Antibody Fv variants against the trigger factor FKBP-type domain

The target is the FKBP-type PPIase domain of trigger factor from Maridesulfovibrio salexigens.

Target sequence: GELASVTFSAEMDGEPIPGVQADNFDLPIGEGHSLEEFEEFVKTLKAGESGETDITFPEDFINSDLAGKTATMKVTVHAVKERKMP

Starting Fv, with heavy (HC) and light (LC) chains each numbered sequentially: VH: QVQLVESGGGVVRPGRSLRLSCAASGFTFSDYNMNWVRQAPGKGLEWVAYISRNGSRKYYRDSVKGRFTISRDDSKNTLYLQMNSLRTEDTAVYYCARDYQVSTDKKNKPKTGQVWGLGTTVTVSS VL: DIVMTQSPLSLSVTPGEPASISCRSSQSNYHIFIEDLFDWYLQKPGHSPQLLIYLISNRASGVPDRFSGSGSGTEYTLKISRVEAEDVGVYYCMQIDYRPMTFGQGTKLEIK

A model of the two together, with the target as the first chain:
Amino acid sequence: GELASVTFSAEMDGEPIPGVQADNFDLPIGEGHSLEEFEEFVKTLKAGESGETDITFPEDFINSDLAGKTATMKVTVHAVKERKMP
Amino acid sequence: QVQLVESGGGVVRPGRSLRLSCAASGFTFSDYNMNWVRQAPGKGLEWVAYISRNGSRKYYRDSVKGRFTISRDDSKNTLYLQMNSLRTEDTAVYYCARDYQVSTDKKNKPKTGQVWGLGTTVTVSS
Amino acid sequence: DIVMTQSPLSLSVTPGEPASISCRSSQSNYHIFIEDLFDWYLQKPGHSPQLLIYLISNRASGVPDRFSGSGSGTEYTLKISRVEAEDVGVYYCMQIDYRPMTFGQGTKLEIK
């Protein structure tokens, strides 16, 4: 289990999505806390790198504003850390 | 007012079939993912099956896969559970449950959790 | 599947005294693209489950303010500041951030 410290934001049709953002958030990888597609993209970035990708939300996503839609995600990975179990 | 009413329960022998229905009113049924949840006598709550708002995704607990089929008819505002090859361990009260919806719009935060029906009783015994 | 573990499973309380029920998840209950969808339900004897607390800490319509919910990650707590006779029943925690939704085993609250 690894943690990725990330900053991200999202746009749809060129407009920011207000609830889809974080600053310096420690994201556990491979534990279902985000979409698999997003986690795979985060894994392609090294610490200090930024990138942009399109993420398609599942048709049955509980957030109806996002369900079945594609957003452009801008991601910066600040650090990759090893997770220590308590 | 939001309402879910289950029907179709009964007493049957093992190996038989039943079809449960859940009539929905007071909300736009087609906008919601739906679940069946059951409760065996004296036991806790157990999820059974899920169907997405467009009907394209369906999931089942392992013990009912291949025997139960969830479906919906949005034109009739009705959720269904076809239960084949019933076993004694399927004996339970079955509840219809409407899933949450959430929004990125700050003004559209959810005001309630899941909505449940009153339940319909299925008894499978020889 | 996420396992929800409630403690205690049974609780006998003198009226007017506080009660506390905990619920622990087998992994952290959040998704970065949605809020933590964590609920508490009360099933009174002979009735279907009724929503008590939604989104961790919000009381459902008609629920008295003596009920409060809190928690995050793997630990969630329901508190009743002063237990009344009408509070008798089985309390369930539930998460729906991850499919399938899962429930705690239930906590039966009785009046001593």

All structures and outcomes described here are computational predictions, and none has been checked by experiment.

Step 1 mutates V to K at position 102 of the HC, in CDR-H3, and is predicted to be damaging. In the starting design, HC V102 pairs its backbone with those of target I62 and S64 and rests against target I62 and N63. The lysine variant cannot be placed reliably on the target, so its contacts are unknown. A long, charged side chain may be a poor substitute for a compact one that favors an extended backbone.

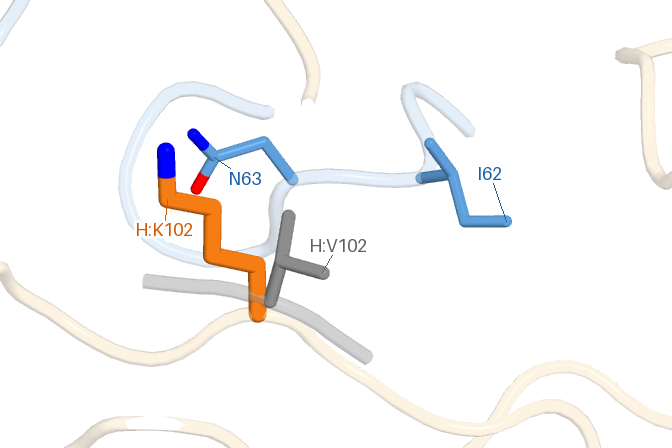
V to K at HC position 102 near target I62 and N63, with the old side chain in gray, the new one in orange and target residues in blue. Dashes in these pictures mark polar contacts in a single prediction; the discussion ignores those that don't recur across predictions.

Step 2, N to H at position 33 of the HC, in CDR-H1, is also predicted to be damaging. The asparagine hydrogen bonds to the backbone of target D60. With histidine, the modelled binding arrangement is too uncertain to interpret, though the ring plausibly cannot reproduce the geometry of the smaller amide. The starting design remains the current lead.

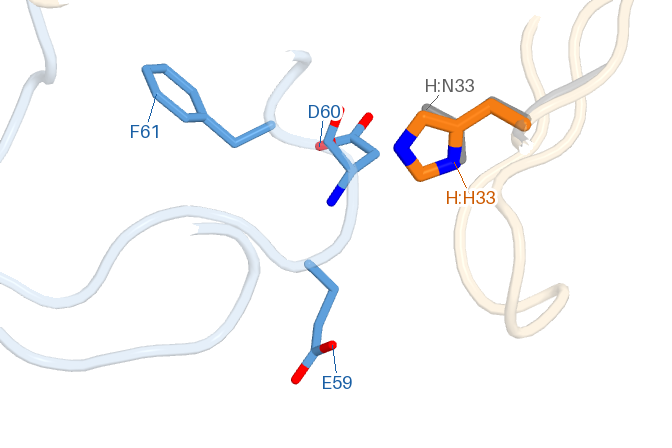
N to H at HC position 33, with target E59, D60 and F61.

Step 3 changes Y to Q at position 98 of the LC, in CDR-L3, a mutation predicted to be advantageous. The tyrosine lies against target G32 and H33, hydrogen bonding to H33 and to the backbone of G32. Glutamine keeps only the packing against G32. Elsewhere, HC T104 gains packing with target D65, and LC F33 loses touch with target F61. These contacts do not readily explain the gain, although a slimmer side chain may fit this loop more easily. The variant becomes the current lead.

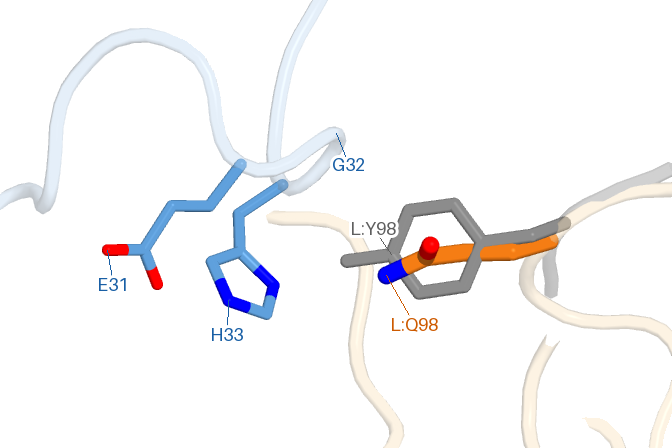
Y to Q at LC position 98, beside target E31, G32 and H33.

In step 4, L to Y at position 37 of the LC, in CDR-L1, is predicted to be tolerated, with no real change from the current lead. Both side chains touch target I62, while LC I96 loses its own contact with that residue. The ring appears to supply a similar nonpolar surface without adding anything, and the leucine stays.

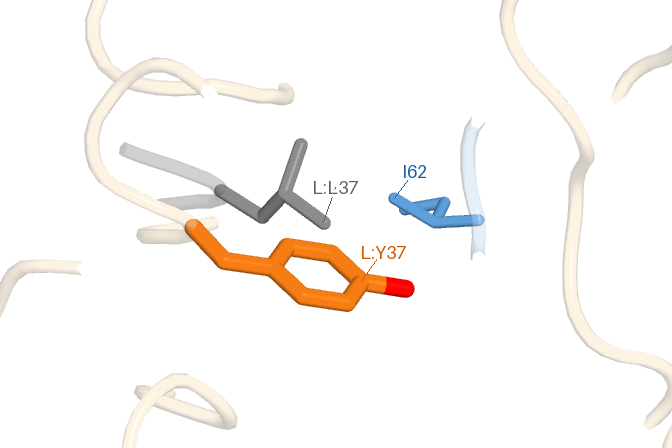
L to Y at LC position 37, next to target I62.

Step 5 makes the mutation I to Y at position 96 of the LC, in CDR-L3. It is predicted to be tolerated, leaving the design about level. Tyrosine sits against target I62 just as isoleucine does, which suggests that this position also accepts either an aliphatic or an aromatic group. The mutation is not carried forward.

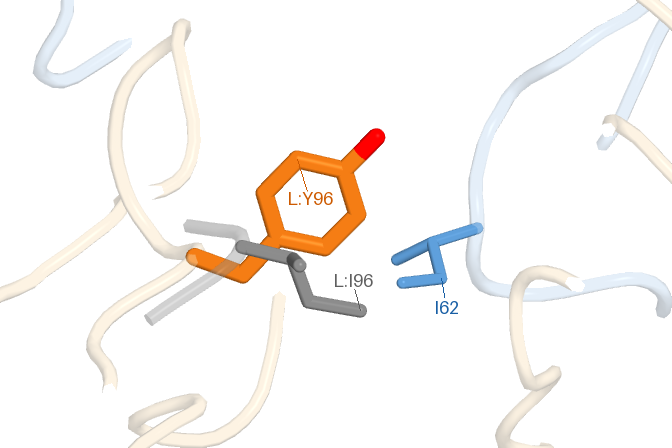
I to Y at LC position 96, with target I62.

Step 6 changes V to W at position 102 of the HC and is predicted to be damaging. Tryptophan still touches target I62 and N63 and makes a hydrogen bond to the I62 backbone, but valine's backbone pairing with target I62 and S64 is gone. HC N33 and HC Y50 also lose their hydrogen bonds to target D60. The bulky indole probably keeps this target loop from seating closely against the HC, and valine is retained.

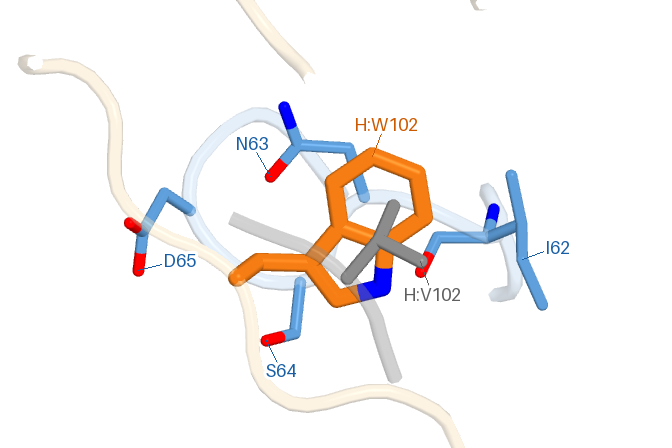
V to W at HC position 102, with target I62, N63, S64 and D65.

At step 7, Y to L at position 30 of the LC, in CDR-L1, is predicted to be damaging. The tyrosine lies against target F25 and H33. Leucine preserves the hydrogen bond from its own backbone to H33 but packs with neither ring, and LC H31 loses contact with target L35. A new salt bridge from LC R99 to target D60 does not make up the difference. A broad aromatic face seems better suited to this aromatic patch, and the tyrosine stays.

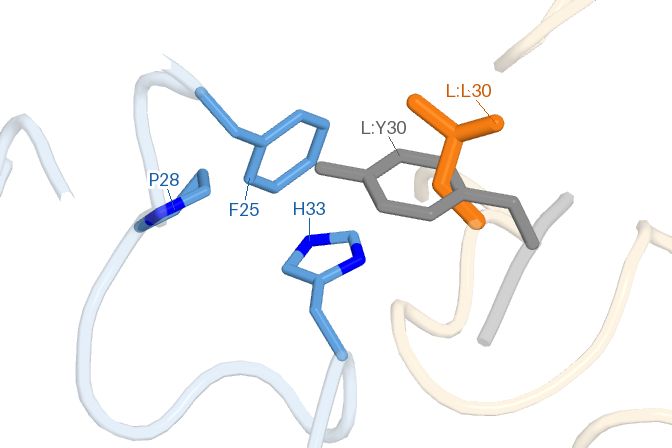
Y to L at LC position 30, near target F25, P28 and H33.

Step 8, T to Q at position 104 of the HC, in CDR-H3, is predicted to be tolerated and essentially neutral. Glutamine gives up threonine's side-chain hydrogen bond to target D65, keeps the one made by its backbone, and still touches D65 while reaching target I17. The loss and gain may roughly cancel. The current lead is unchanged.

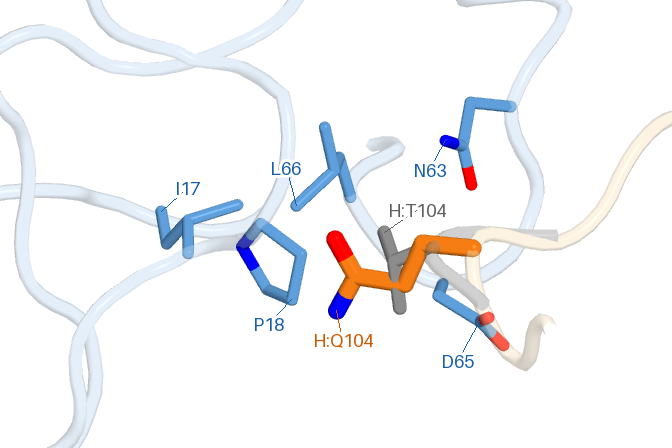
T to Q at HC position 104, among target I17, P18, N63, D65 and L66.

Step 9 mutates I to G at position 32 of the LC, in CDR-L1, and the predicted effect is damaging. Isoleucine nestles among target F8, F25, L27, S34 and F38 and pairs its backbone with that of target H33. Glycine makes no lasting contact, and nearby LC Y30 loses its hold on H33, though it now touches target L27. Removing the side chain likely both empties a hydrophobic site and loosens the binder loop. The mutation is dropped.

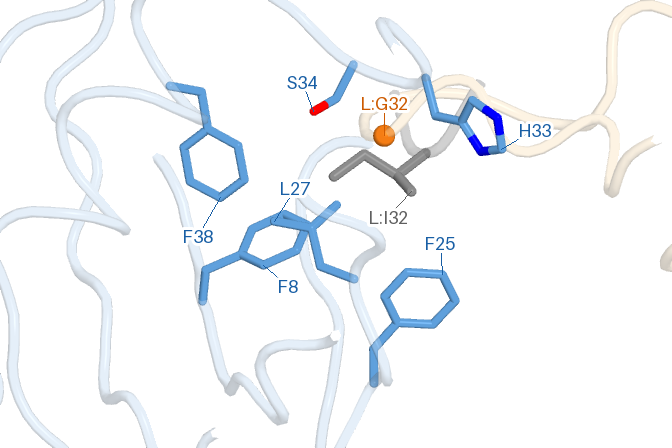
I to G at LC position 32, with target F8, F25, L27, H33, S34 and F38.

Step 10 changes I to F at position 32 of the LC, which is predicted to be damaging as well. The ring keeps target F8, S34 and F38 but trades F25 and L27 for V20, F57 and M73. Both this residue and LC Y30 lose their backbone hydrogen bonds to target H33. Since glycine breaks the same bonds, the position seems to need a shape that fills the site while keeping the backbones aligned, and hydrophobic bulk alone is not enough. Isoleucine stays.

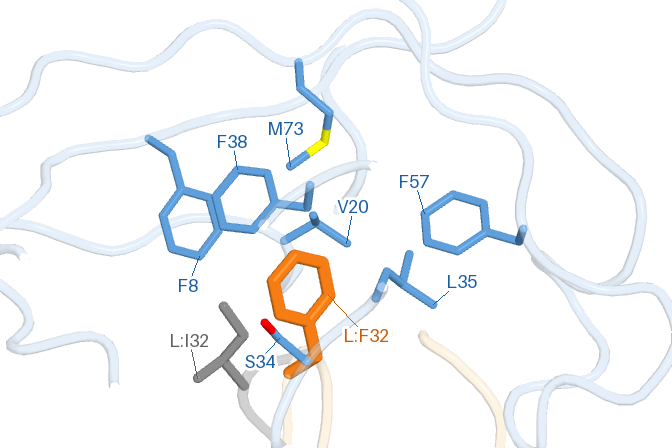
I to F at LC position 32, among target F8, V20, S34, F38, F57 and M73.

In step 11, F to L at position 33 of the LC, in CDR-L1, is predicted to be damaging. Phenylalanine reaches into a hydrophobic cluster of target F8, V20, L35, F38, F57 and M73, whereas leucine touches only L35 and F57. LC R99 gains a salt bridge with target D60, but that apparently cannot offset an underfilled pocket. The current lead keeps phenylalanine.

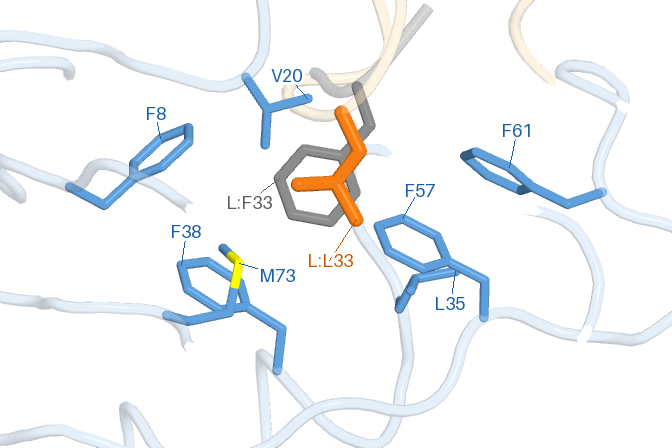
F to L at LC position 33, with target F8, V20, L35, F38, F57, F61 and M73.

Step 12 introduces Y to D at position 50 of the HC, in CDR-H2, and is predicted to be advantageous. Tyrosine touches and hydrogen bonds to target D60. Aspartate instead puts a negative charge near that acidic residue, so the local chemistry does not explain the result. The benefit may come from the rest of CDR-H2 settling differently once the ring is gone: HC S52 meets target E59, HC N54 hydrogen bonds to it, and HC R53 bonds to the backbone of target F61. Meanwhile, LC L37 and LC I96 lose contact with target I62, and HC T104 stops packing against target D65. This variant, which also carries LC Q98, becomes the current lead.

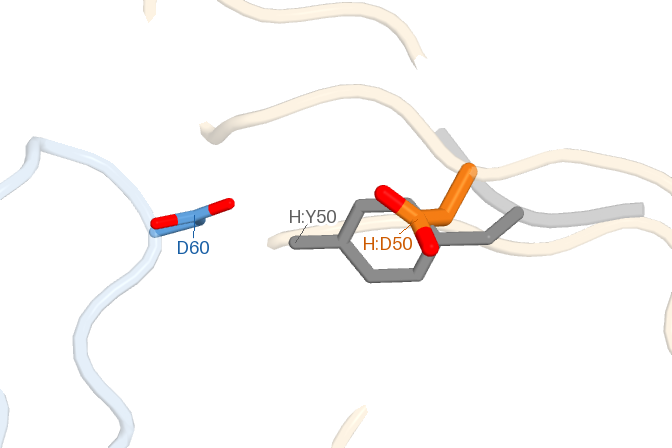
Y to D at HC position 50, beside target D60.

Step 13 applies V to W at position 102 of the HC to this new background, where it is predicted to be severely damaging. Tryptophan again touches target I62 and N63 without valine's backbone pairing, and this time the Fv shifts on the target. HC N33 loses target D60, while HC R53 and HC R57 form salt bridges with target D65 and E59, respectively. The new charge pairs appear to be a poor replacement for the original fit, and valine remains.

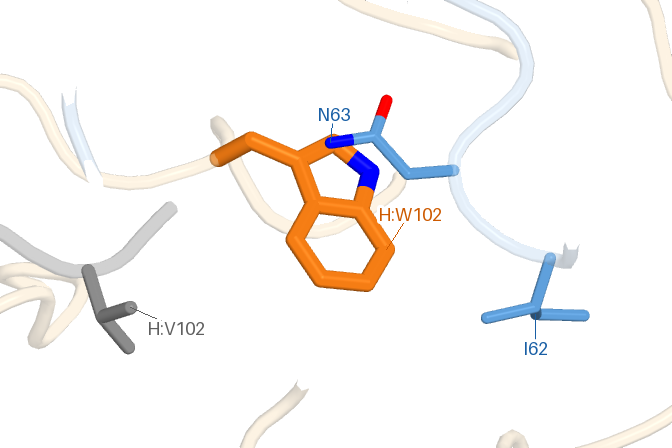
V to W at HC position 102 near target I62 and N63, with the previous binder overlaid on the new pose.

Step 14, D to L at position 97 of the LC, in CDR-L3, is predicted to be strongly advantageous. Aspartate only grazes target G32, whereas leucine settles against both G32 and H33. A likely reason is that a nonpolar side chain can cover this loop without the cost of stripping water from a carboxylate. Removing a negative charge near an acidic target may help too. The gain comes despite lost packing between HC R57 and target D60 and between LC I32 and target F38. The mutation joins the current lead.

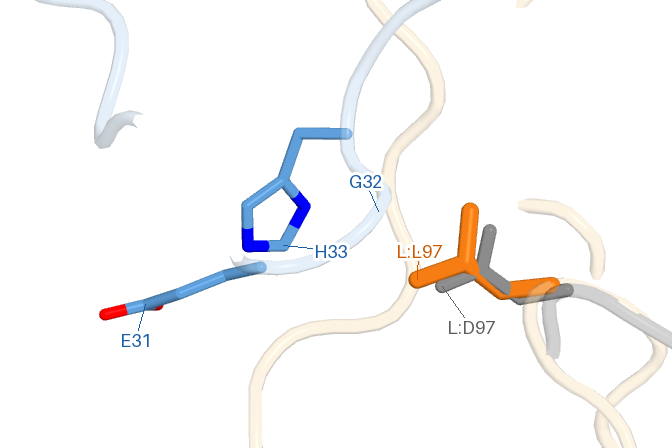
D to L at LC position 97, with target E31, G32 and H33.

At step 15, N to I at position 108 of the HC, in CDR-H3, is predicted to be tolerated, making no appreciable difference. Asparagine only brushes target N63, and isoleucine has no persistent contact with the target. This fits a peripheral position that contributes little, and the mutation is not kept.

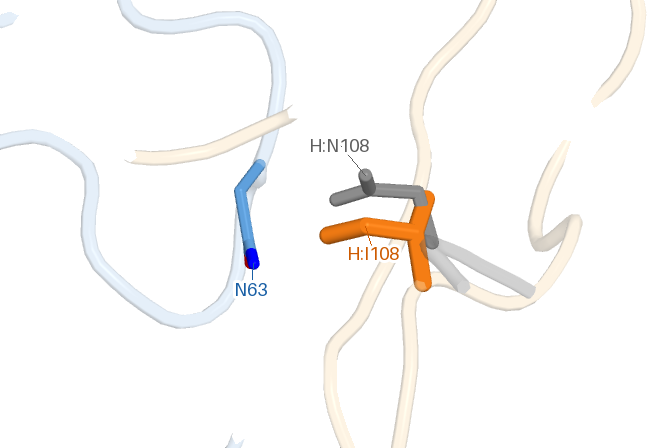
N to I at HC position 108, with target N63.

Step 16 changes D to V at position 105 of the HC, in CDR-H3, and is predicted to be severely damaging. Neither residue holds a stable contact with the target, yet the Fv moves. HC N33 leaves target D60 for S64, and HC R53 and HC R57 pair with target D65 and E59. Direct contacts at position 105 cannot account for this, so the aspartate may instead support the shape of CDR-H3. The current lead keeps it.

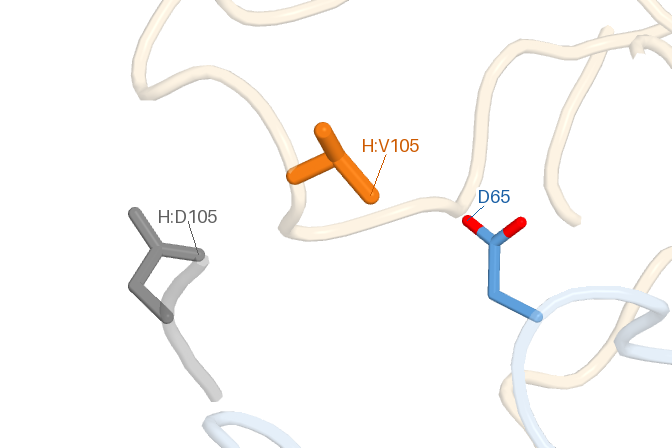
D to V at HC position 105 with target D65, the previous binder being overlaid on the new pose.

The best design in the series is the one from step 14. It carries Y to D at position 50 of the HC, together with D to L at position 97 and Y to Q at position 98 of the LC. It is predicted to be far better than the starting design, and its interface is modelled with confidence.

Final Fv sequence: VH: QVQLVESGGGVVRPGRSLRLSCAASGFTFSDYNMNWVRQAPGKGLEWVADISRNGSRKYYRDSVKGRFTISRDDSKNTLYLQMNSLRTEDTAVYYCARDYQVSTDKKNKPKTGQVWGLGTTVTVSS VL: DIVMTQSPLSLSVTPGEPASISCRSSQSNYHIFIEDLFDWYLQKPGHSPQLLIYLISNRASGVPDRFSGSGSGTEYTLKISRVEAEDVGVYYCMQILQRPMTFGQGTKLEIK

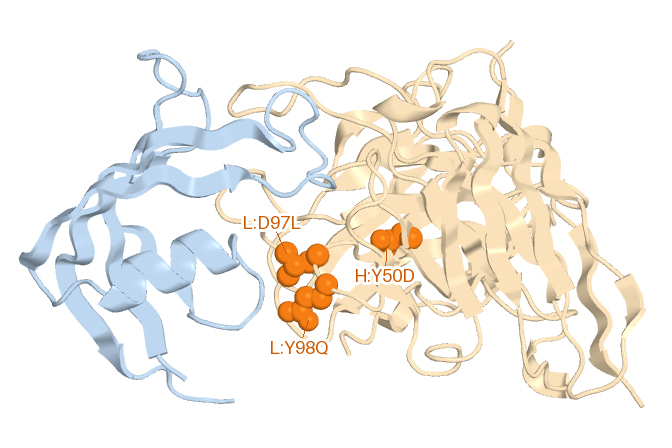
The whole final complex, with the target in pale blue, the binder in pale orange and side chains that differ from the start as orange spheres.

Against this target, the predictions favor a binder that fills the hydrophobic pocket with CDR-L1 while keeping its backbone bonded to target H33. That means an aromatic ring at LC 30 against target F25 and H33, isoleucine at LC 32, and phenylalanine at LC 33 reaching target F8, V20, F38 and M73. Beside the target loop from E31 to H33, they favor nonpolar leucine over aspartate at LC 97 and glutamine over tyrosine at LC 98.

Along the target loop from E59 to D65, they favor compact valine at HC 102 with its backbone pairing intact, asparagine at HC 33, and polar contacts from CDR-H2. In the final model, HC R57 and LC R99 balance the charge of target D60. Aspartate is preferred to tyrosine at HC 50 and to valine at HC 105, probably for indirect reasons. LC 37, LC 96, HC 104 and HC 108 each accept the one substitution tried, without benefit. The changes to avoid, by these predictions, are smaller side chains at LC 30, 32 or 33, a ring at LC 32 or HC 33, and a long charged or bulky residue at HC 102. Extra packing or new salt bridges do not rescue the variants that lose backbone pairing with the target.